A binder for this site on RPABC3, a subunit shared by RNA polymerases I, II and III, faces mixed chemistry. The strands and loops set aromatic and aliphatic side chains among charged ones, and any polar group that loses its water needs a new partner. All structures and outcomes here are predicted by a model, and none has been tested experimentally.

Target sequence: MSGGGGDATLFEESFTVTDHDQSKYDRVARISCTSSDSQTVMVLDINTELFPCVVSDPLHVVLSTTLSPDGSKEDDKGWRDVGKGGDAPATLADLYDYVCYGKIYKFEETYDGNTINAYVSFGGLLMSLQGPVKKLTPLRVDNVYLLIKK

Starting minibinder, 64 residues: MSLFEKAKEFLKENPDILKGITDEQLKDIIEHVMEDFKMSEEEFAELMPDIFYDMKDYTAFVKR

A model of the two together, with the target as the first chain:
């Protein structure tokens, strides 16, 4: 993986929810979202009790390799206070409304080379991203945090 | 054994998951997951316990 720079954020975009389907599950919706520049489409299963949303909601979406606010790697022991309640350093998750950890199980470039499809499993809650190679190439990794705020 | 039959077998072993689901609803779930997320049968079979366990808390699958 050659594109990792000094920043743990792999993807950051503003989306608008364009479709919300809760017809199949009581507490999960499958939402479709389009980025503000219309170049990226996201389909995402969300826990609606943890993150209620509706069509037209703006979402700020980040995929990151770590929750450290300064972008350091998760195996950095300096950010964790073992055995202690309540006084641990803030994590990136404190800035967002909805946080999941997942595995990228499929990452493919389209036939024409202009578009990447990335597919992620957050346990049983699934996500797909389709968008430009330049924006999605950094997602050539095994695992990511998903962070969403309105 | 087909993916559908594997899914039914898993649900028999875990009776609290997806209570009251019909065969038609189960086929619809599997089809939509595989289509929407471009999931192969092999990938679905590997992720199926996680997928169905997360559905457990959602599943009065039929909204009341």
């Amino acid at each position: 993986m050659s594109g990792g720079g000094g920043d743990a954020t792999l993807f950051e975009e503003s989306f608008t929810v364009t479709d919300h389907d809760q017809s199949k599950y009581d507490r999960v919706a499958r939402i479709s979202c389009t980025s503000s520049d219309s170049q990226t489409v996201m389909v995402l299963d969300i826990n609606t009790e943890l993150f209620p949303c509706v069509v037209s909601d703006p979402l700020h979406v980040v995929l990151s390799t770590t929750l450290s606010p300064d972008g350091s790697k998760e195996d950095d022991k300096g950010w964790r206070d073992v055995g202690k309640g309540g006084d641990a350093p803030a994590t990136l998750a404190d800035l967002y409304d909805y946080v999941c950890y997942g595995k990228i199980y499929k990452f493919e470039e389209t036939y024409d080379g202009n578009t990447i499809n990335a597919y992620v499993s957050f346990g049983g809650l699934l996500m797909s991203l389709q968008g430009p190679v330049k924006k999605l190439t950094p997602l050539r990794v095994d695992n990511v945090y998903l962070l969403i705020k309105k | 054994m087909s993916l559908f039959e594997k899914a039914k077998e898993f649900l028999k072993e875990n009776p609290d998951i997806l209570k009251g689901i019909t065969d038609e609803q189960l086929k619809d779930i599997i089809e939509h997951v595989m289509e929407d997320f471009k999931m192969s049968e092999e990938e679905f079979a590997e992720l199926m316990p996680d997928i169905f366990y997360d559905m457990k808390d959602y599943t009065a699958f039929v909204k009341r």

The model cannot place this helical binder on the target with confidence. It is the initial working design, which is replaced whenever a variant ranks higher.

## Design 1: H32D+D36F

Binder residues H32 and D36 sit in helix 2, with no reliable contacts to describe. The design far outperforms the start in silico and becomes the working design. D32 forms a salt bridge with target R30, while F36 lies against target R30, V43, L126, M127 and S128. A complementary charge and a ring on a largely nonpolar patch probably anchor the helix, though their contributions cannot be separated.

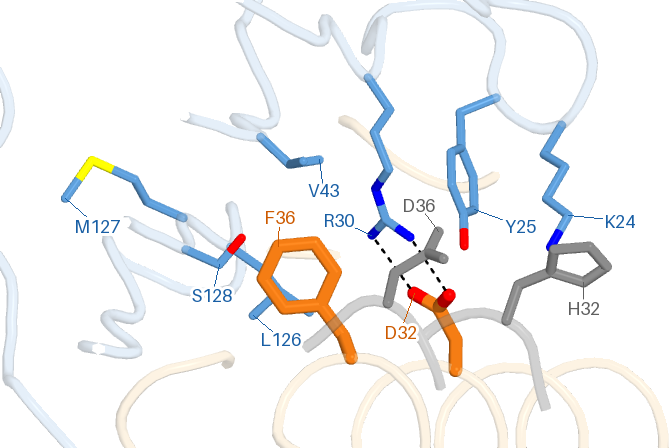
D36F and H32D near target R30, V43 and L126, with old side chains in gray, new ones in orange and target residues in blue. The close-ups each come from a single predicted structure, whose polar contacts are dashed; some don't hold up in repeat predictions, and the text doesn't count them.

## Design 2: F36Y+K63R

Binder F36 occupies the patch around target V43, and loop residue K63 grazes target K24, Y25 and D26. This pair ranks lower and is dropped. The binder adopts a different pose, in which Y36 retains only target R30 and V43, and R63 makes a salt bridge with target D94. The added hydroxyl may suit the patch poorly, or the arginine may favor a competing placement.

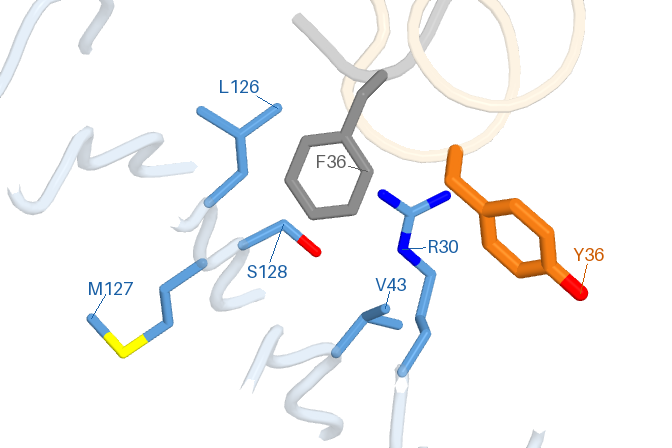
F36Y beside target R30, V43, L126, M127 and S128.

## Design 3: V33H+D54N

V33 in binder helix 2 just reaches target L126. D54 in helix 3 hydrogen-bonds to target S121 and the backbone of G123 and G124. The design comes out far ahead in the prediction, and both swaps are kept. H33 rests against target L126, and N54 hydrogen-bonds to target Y105. Elsewhere, binder D50 gains a hydrogen bond to that tyrosine, and F36 reaches target Y119. Histidine may fill the space better, while a neutral amide may be easier to bury than a carboxylate.

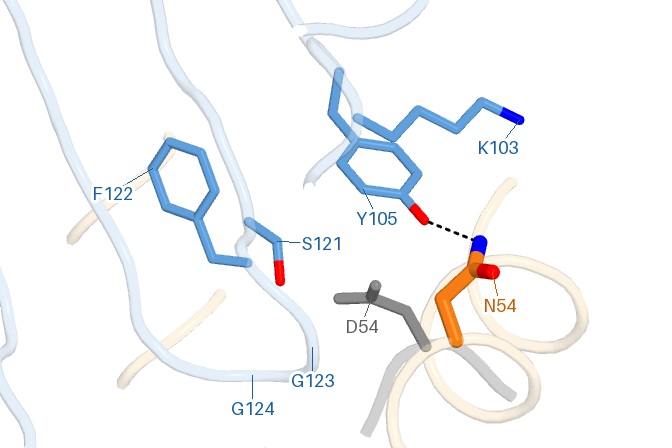
D54N with target Y105, S121, G123 and G124.

## Design 4: F36Y+N54T

Binder F36 covers its patch, now including target Y119, and N54 bonds to target Y105. By the model, this variant is much less likely to bind, so the working design stays. No dependable pose remains to explain why. Tyrosine at 36 has now appeared in two losing designs, which casts suspicion on its hydroxyl, but threonine could also disturb helix 3.

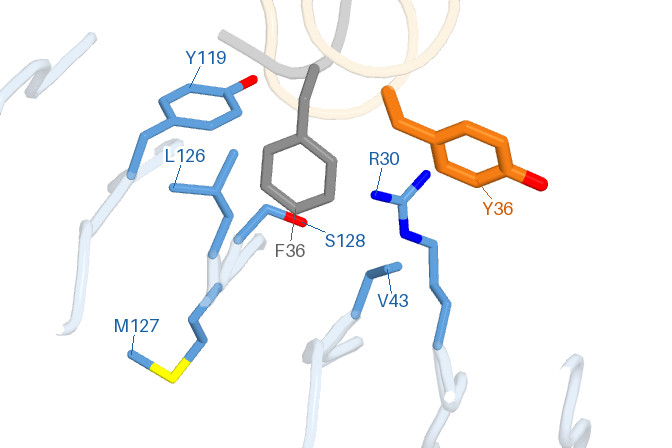
F36Y among target R30, V43, Y119 and L126.

## Design 5: D32I+K38L

Binder D32 pairs with target R30, and loop residue K38 uses its backbone to hydrogen-bond with target K106. The swaps are expected to hurt greatly and are discarded. The binder's placement becomes uncertain. Isoleucine cannot form the salt bridge, a plausible cause, whereas leucine could in principle preserve a backbone bond.

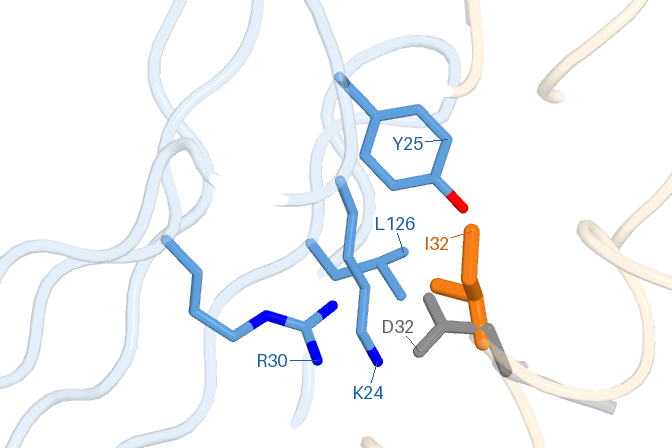
D32I near target K24, Y25, R30 and L126.

## Design 6: H33F+V62E

Binder H33 leans on target L126, and the backbone of V62, in the terminal loop, bonds to target R27. The variant underperforms the working design in silico and is set aside. F33 still meets target L126, but E62 only brushes R27. Binder N54 also moves its hydrogen bond from target Y105 to S121, and M55 loses target G123. The lost backbone bond or these rearrangements may account for the decline.

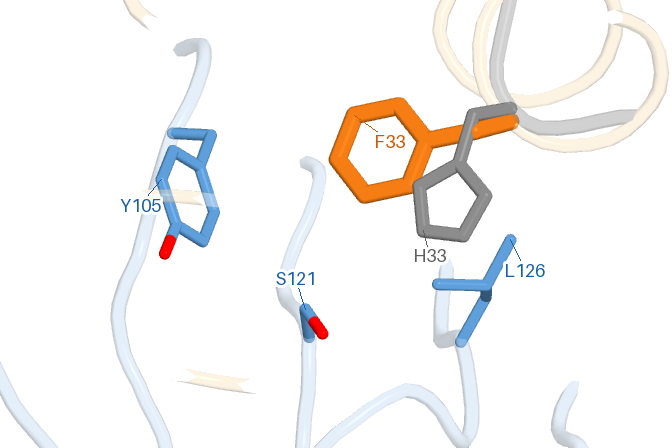
H33F with target Y105, S121 and L126.

## Design 7: H33L+F36L+F37V

Binder H33 and F36 both contact target L126. So does their helix 2 neighbor F37, which also lies against target Y105, Y119 and V120 and bonds through its backbone to K106. The design ranks far lower and is not kept. The model finds no convincing pose. All three replacements are hydrophobic, which suggests that this face needs the size or flat shape of rings as well as nonpolar character.

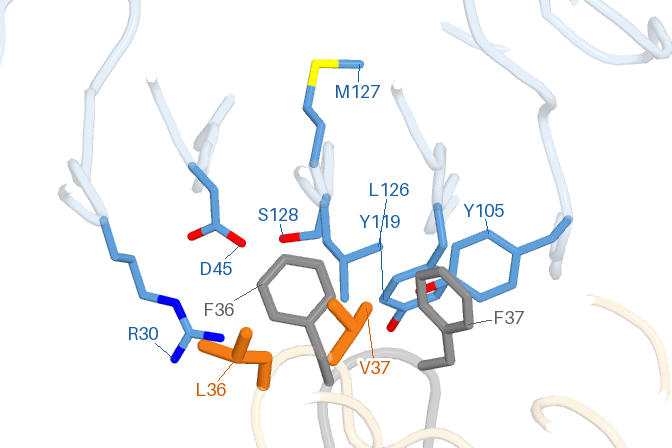
F36L and F37V beside target R30, Y105, Y119 and L126.

## Design 8: F37I+M39I+R64Y

Binder F37 sits among target Y105, Y119, V120 and L126. In the binder's loops, M39 skims target Y105 and K106, and R64 has no consistent partner. This design falls far behind in the prediction, leaving the working design in place. I37 contacts only target K106 and Y119, while I39 and Y64 make slight contact with target K106 and D26, respectively. Binder A60 and V62 also lose contacts. A branched isoleucine probably cannot cover the surface that the ring does, although the other swaps may contribute.

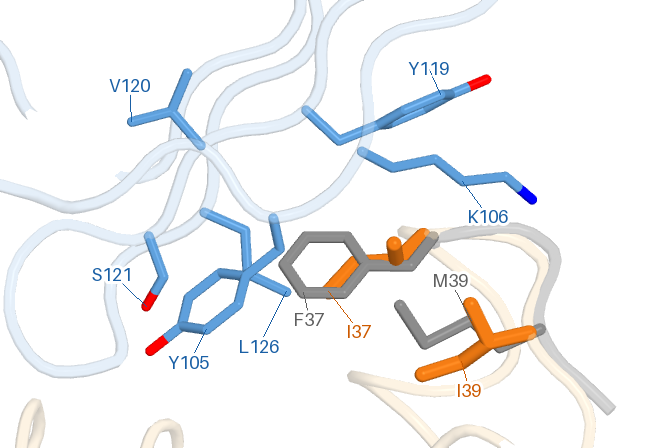
F37I and M39I near target Y105, K106, Y119 and V120.

## Design 9: D32S+F37D+F61Y

Binder D32 bridges to target R30, F37 lies by target Y105 and Y119, and F61 in helix 3 lightly touches target Y25. The model rates binding much less likely, and the swaps are dropped. With no reliable pose, the explanation rests on chemistry: serine gives up the charge pair, and aspartate would put a charge on a surface suited to a ring. Little can be said about F61Y.

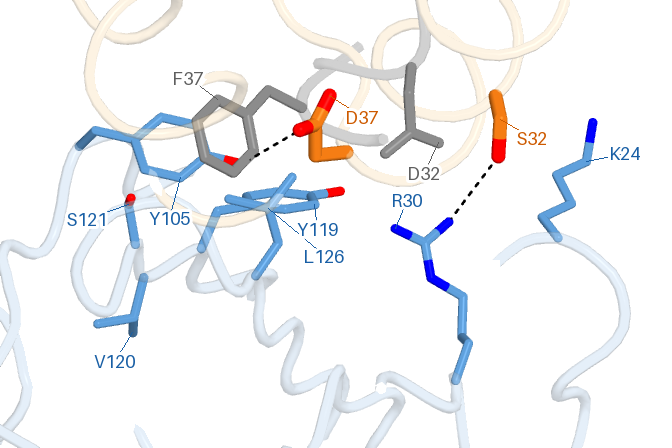
F37D and D32S with target R30, Y105, Y119 and L126.

## Design 10: F36N+I51N

Binder F36 spans the patch around target V43 and L126, while I51 in helix 3 rests on target Y105. The pair underperforms by a wide margin in silico and is rejected. The pose shifts, leaving N36 only grazing target R30 and N51 hydrogen-bonded to target S121 and the G124 backbone. Binder F37 loses target Y105, K106 and V120. The new hydrogen bonds apparently do not repay the lost nonpolar packing.

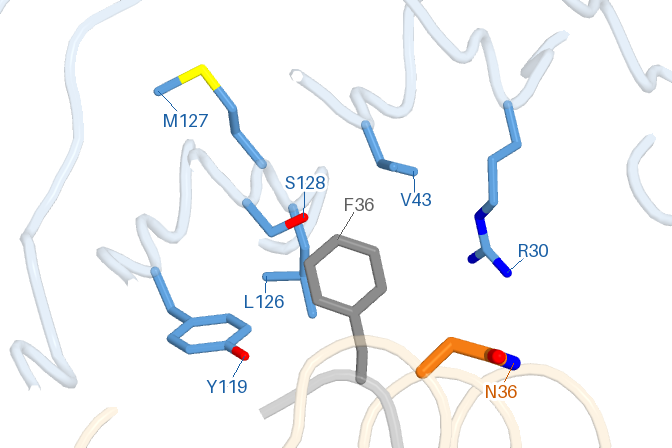
F36N beside target R30, V43, Y119 and L126.

## Design 11: D32E+L47N

Binder D32 pairs with target R30, and L47 in helix 3 has marginal contact with target Y105. The variant ranks far below the working design, which stands. E32 forms salt bridges with both target K24 and R30, and N47 remains at the edge of Y105. However, the pose shifts, and binder Y58, T59 and A60 lose contacts with target G124, R27 and Y25, respectively. The longer acid may displace the binder, or asparagine may weaken helix 3.

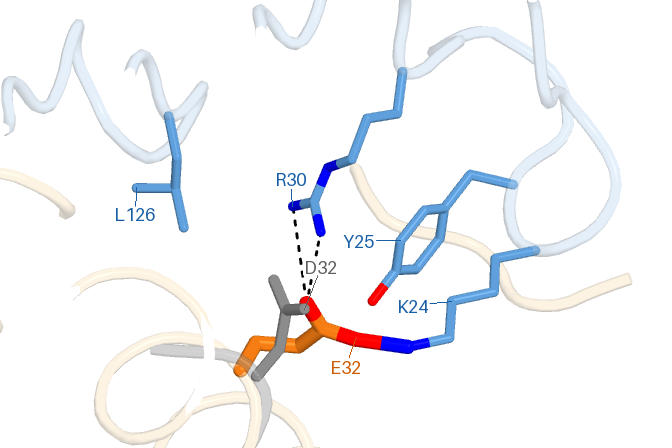
D32E among target K24, Y25, R30 and L126.

## Design 12: H33N+F36D+F37E

Binder H33, F36 and F37 gather around target L126, with the phenylalanines extending over neighboring strand residues. These swaps are expected to hurt severely, and none is carried forward. The model no longer settles on a placement. Carboxylates are costly to strip of water, so they are probably poor substitutes for the rings, even with target R30 and K106 nearby.

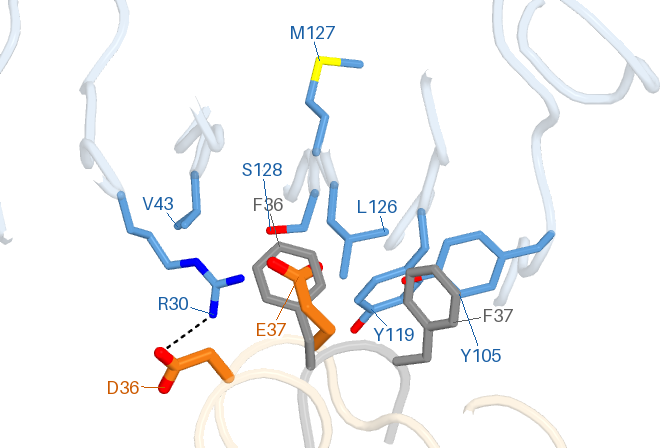
F37E and F36D near target R30, V43, Y105 and L126.

## Design 13: Y58F+A60R+V62L

In binder helix 3, Y58 contacts target G124, and A60 contacts target Y25 and V28. Just beyond, the V62 backbone bonds to target R27. This combination comes out ahead in the prediction and becomes the working design. F58 keeps target G124 and adds Y25, L62 also settles against Y25, and the R60 backbone now bonds to R27, which binder T59 releases. Binder D32 gains a salt bridge with target K24 and a hydrogen bond to Y25. The benefit plausibly comes from a closer fit around this target loop, with no single swap isolated.

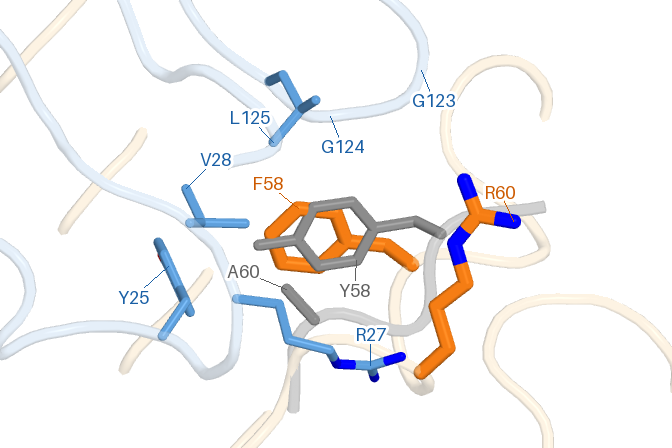
Y58F and A60R with target Y25, R27, V28 and G124.

## Design 14: M39L+N54L

In the new working design, binder M39 lies against target K106, and N54 only skims target Y105, G123 and G124. The variant ranks much lower and is discarded. L39 makes little contact with target K106, while L54 meets K103. Binder D50 loses its packing against that lysine and its hydrogen bond to target Y105. Leucine at 54 may intrude on this polar network, and the looser contact at 39 may add to the cost.

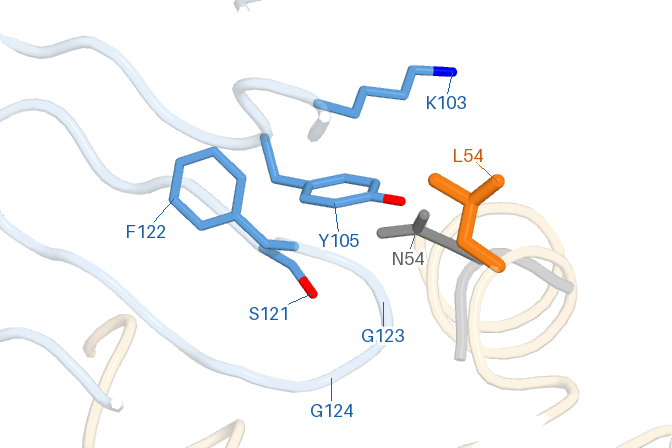
N54L beside target K103, Y105, G123 and G124.

## Design 15: D50L+N54H+L62P

D50 in binder helix 3 makes a salt bridge with target K103 and hydrogen bonds with Y105. Binder N54 lies at the fringe of that tyrosine, and L62 rests on target Y25. Binding is far less likely by the model, so the working design holds. No trustworthy pose emerges. Leucine cannot supply the polar interactions of the aspartate side chain, and proline may restrict the terminal loop.

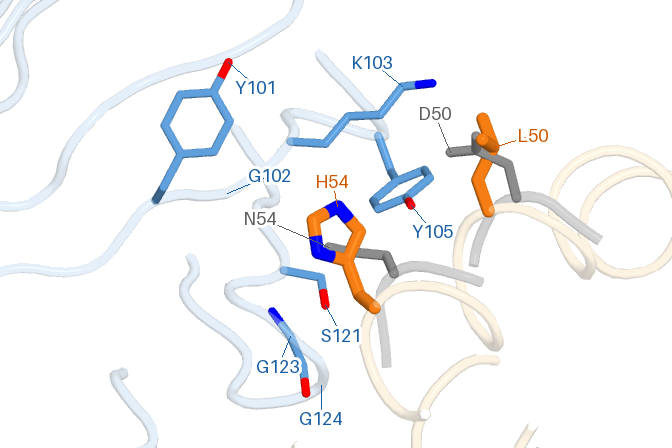
N54H and D50L near target K103, Y105 and S121, with the variant laid onto the earlier design's pose.

## Design 16: N54H+R60L+K63Q

Binder N54 brushes target Y105, G123 and G124, and the R60 backbone bonds to target R27. Binder K63 lies along target Y25 and D26 and hydrogen-bonds to the S23 backbone. The design underperforms in silico and is not adopted. H54 stays peripheral and L60 preserves the backbone bond, but Q63 merely grazes target R27. Binder D32 and F61 lose their hydrogen bonds to target Y25 and D26, and D32 comes close to the like-charged target D45. A looser hold on the target loop is a likely explanation.

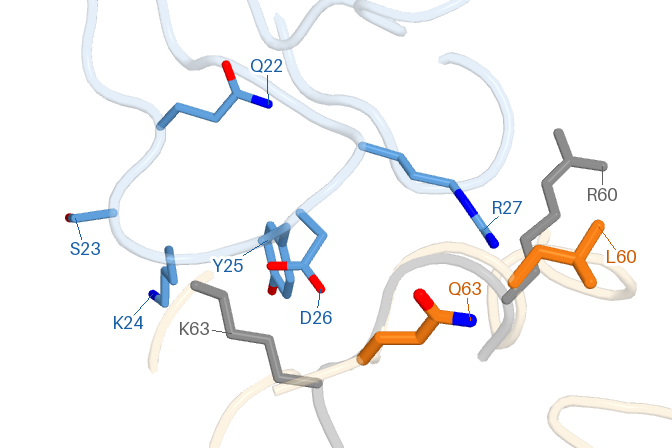
K63Q and R60L with target S23, Y25, D26 and R27.

## What the predictions favor

Design 13 is the best overall and ranks far above the start, carrying H32D+V33H+D36F+D54N+Y58F+A60R+V62L. Its interface is predicted with confidence.

Final sequence: MSLFEKAKEFLKENPDILKGITDEQLKDIIEDHMEFFKMSEEEFAELMPDIFYNMKDFTRFLKR

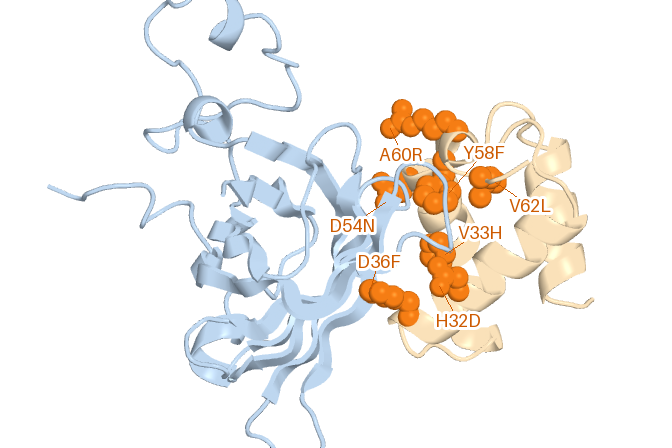
The whole final complex, with the target in pale blue, the binder in pale orange and side chains that differ from the start as orange spheres.

The predictions favor phenylalanines at binder positions 36 and 37, covering the target strands around V43, Y105, Y119 and L126. Beside them, they favor histidine at 33 against target L126 and a short acid at 32 facing target K24 and R30.

In helix 3, the preferred arrangement has aspartate at 50 for target K103 and Y105, a nonpolar isoleucine at 51 and a small neutral amide at 54. Toward the binder's end, nonpolar F58 and L62 meet target Y25, and F61 lies against target V28, N47 and L125. Backbone bonds from binder 60 and 61, together with lysine at 63, hold the target loop from S23 to R27.

The model argues against smaller, charged or hydroxyl-bearing replacements at binder 36, aliphatic or acidic ones at 37, removing or lengthening the acid at 32, and leucine at 50 or 54. Every swap is tested alongside others, so these preferences are inferences, best supported at 32, 36 and 37, where several different replacements point the same way.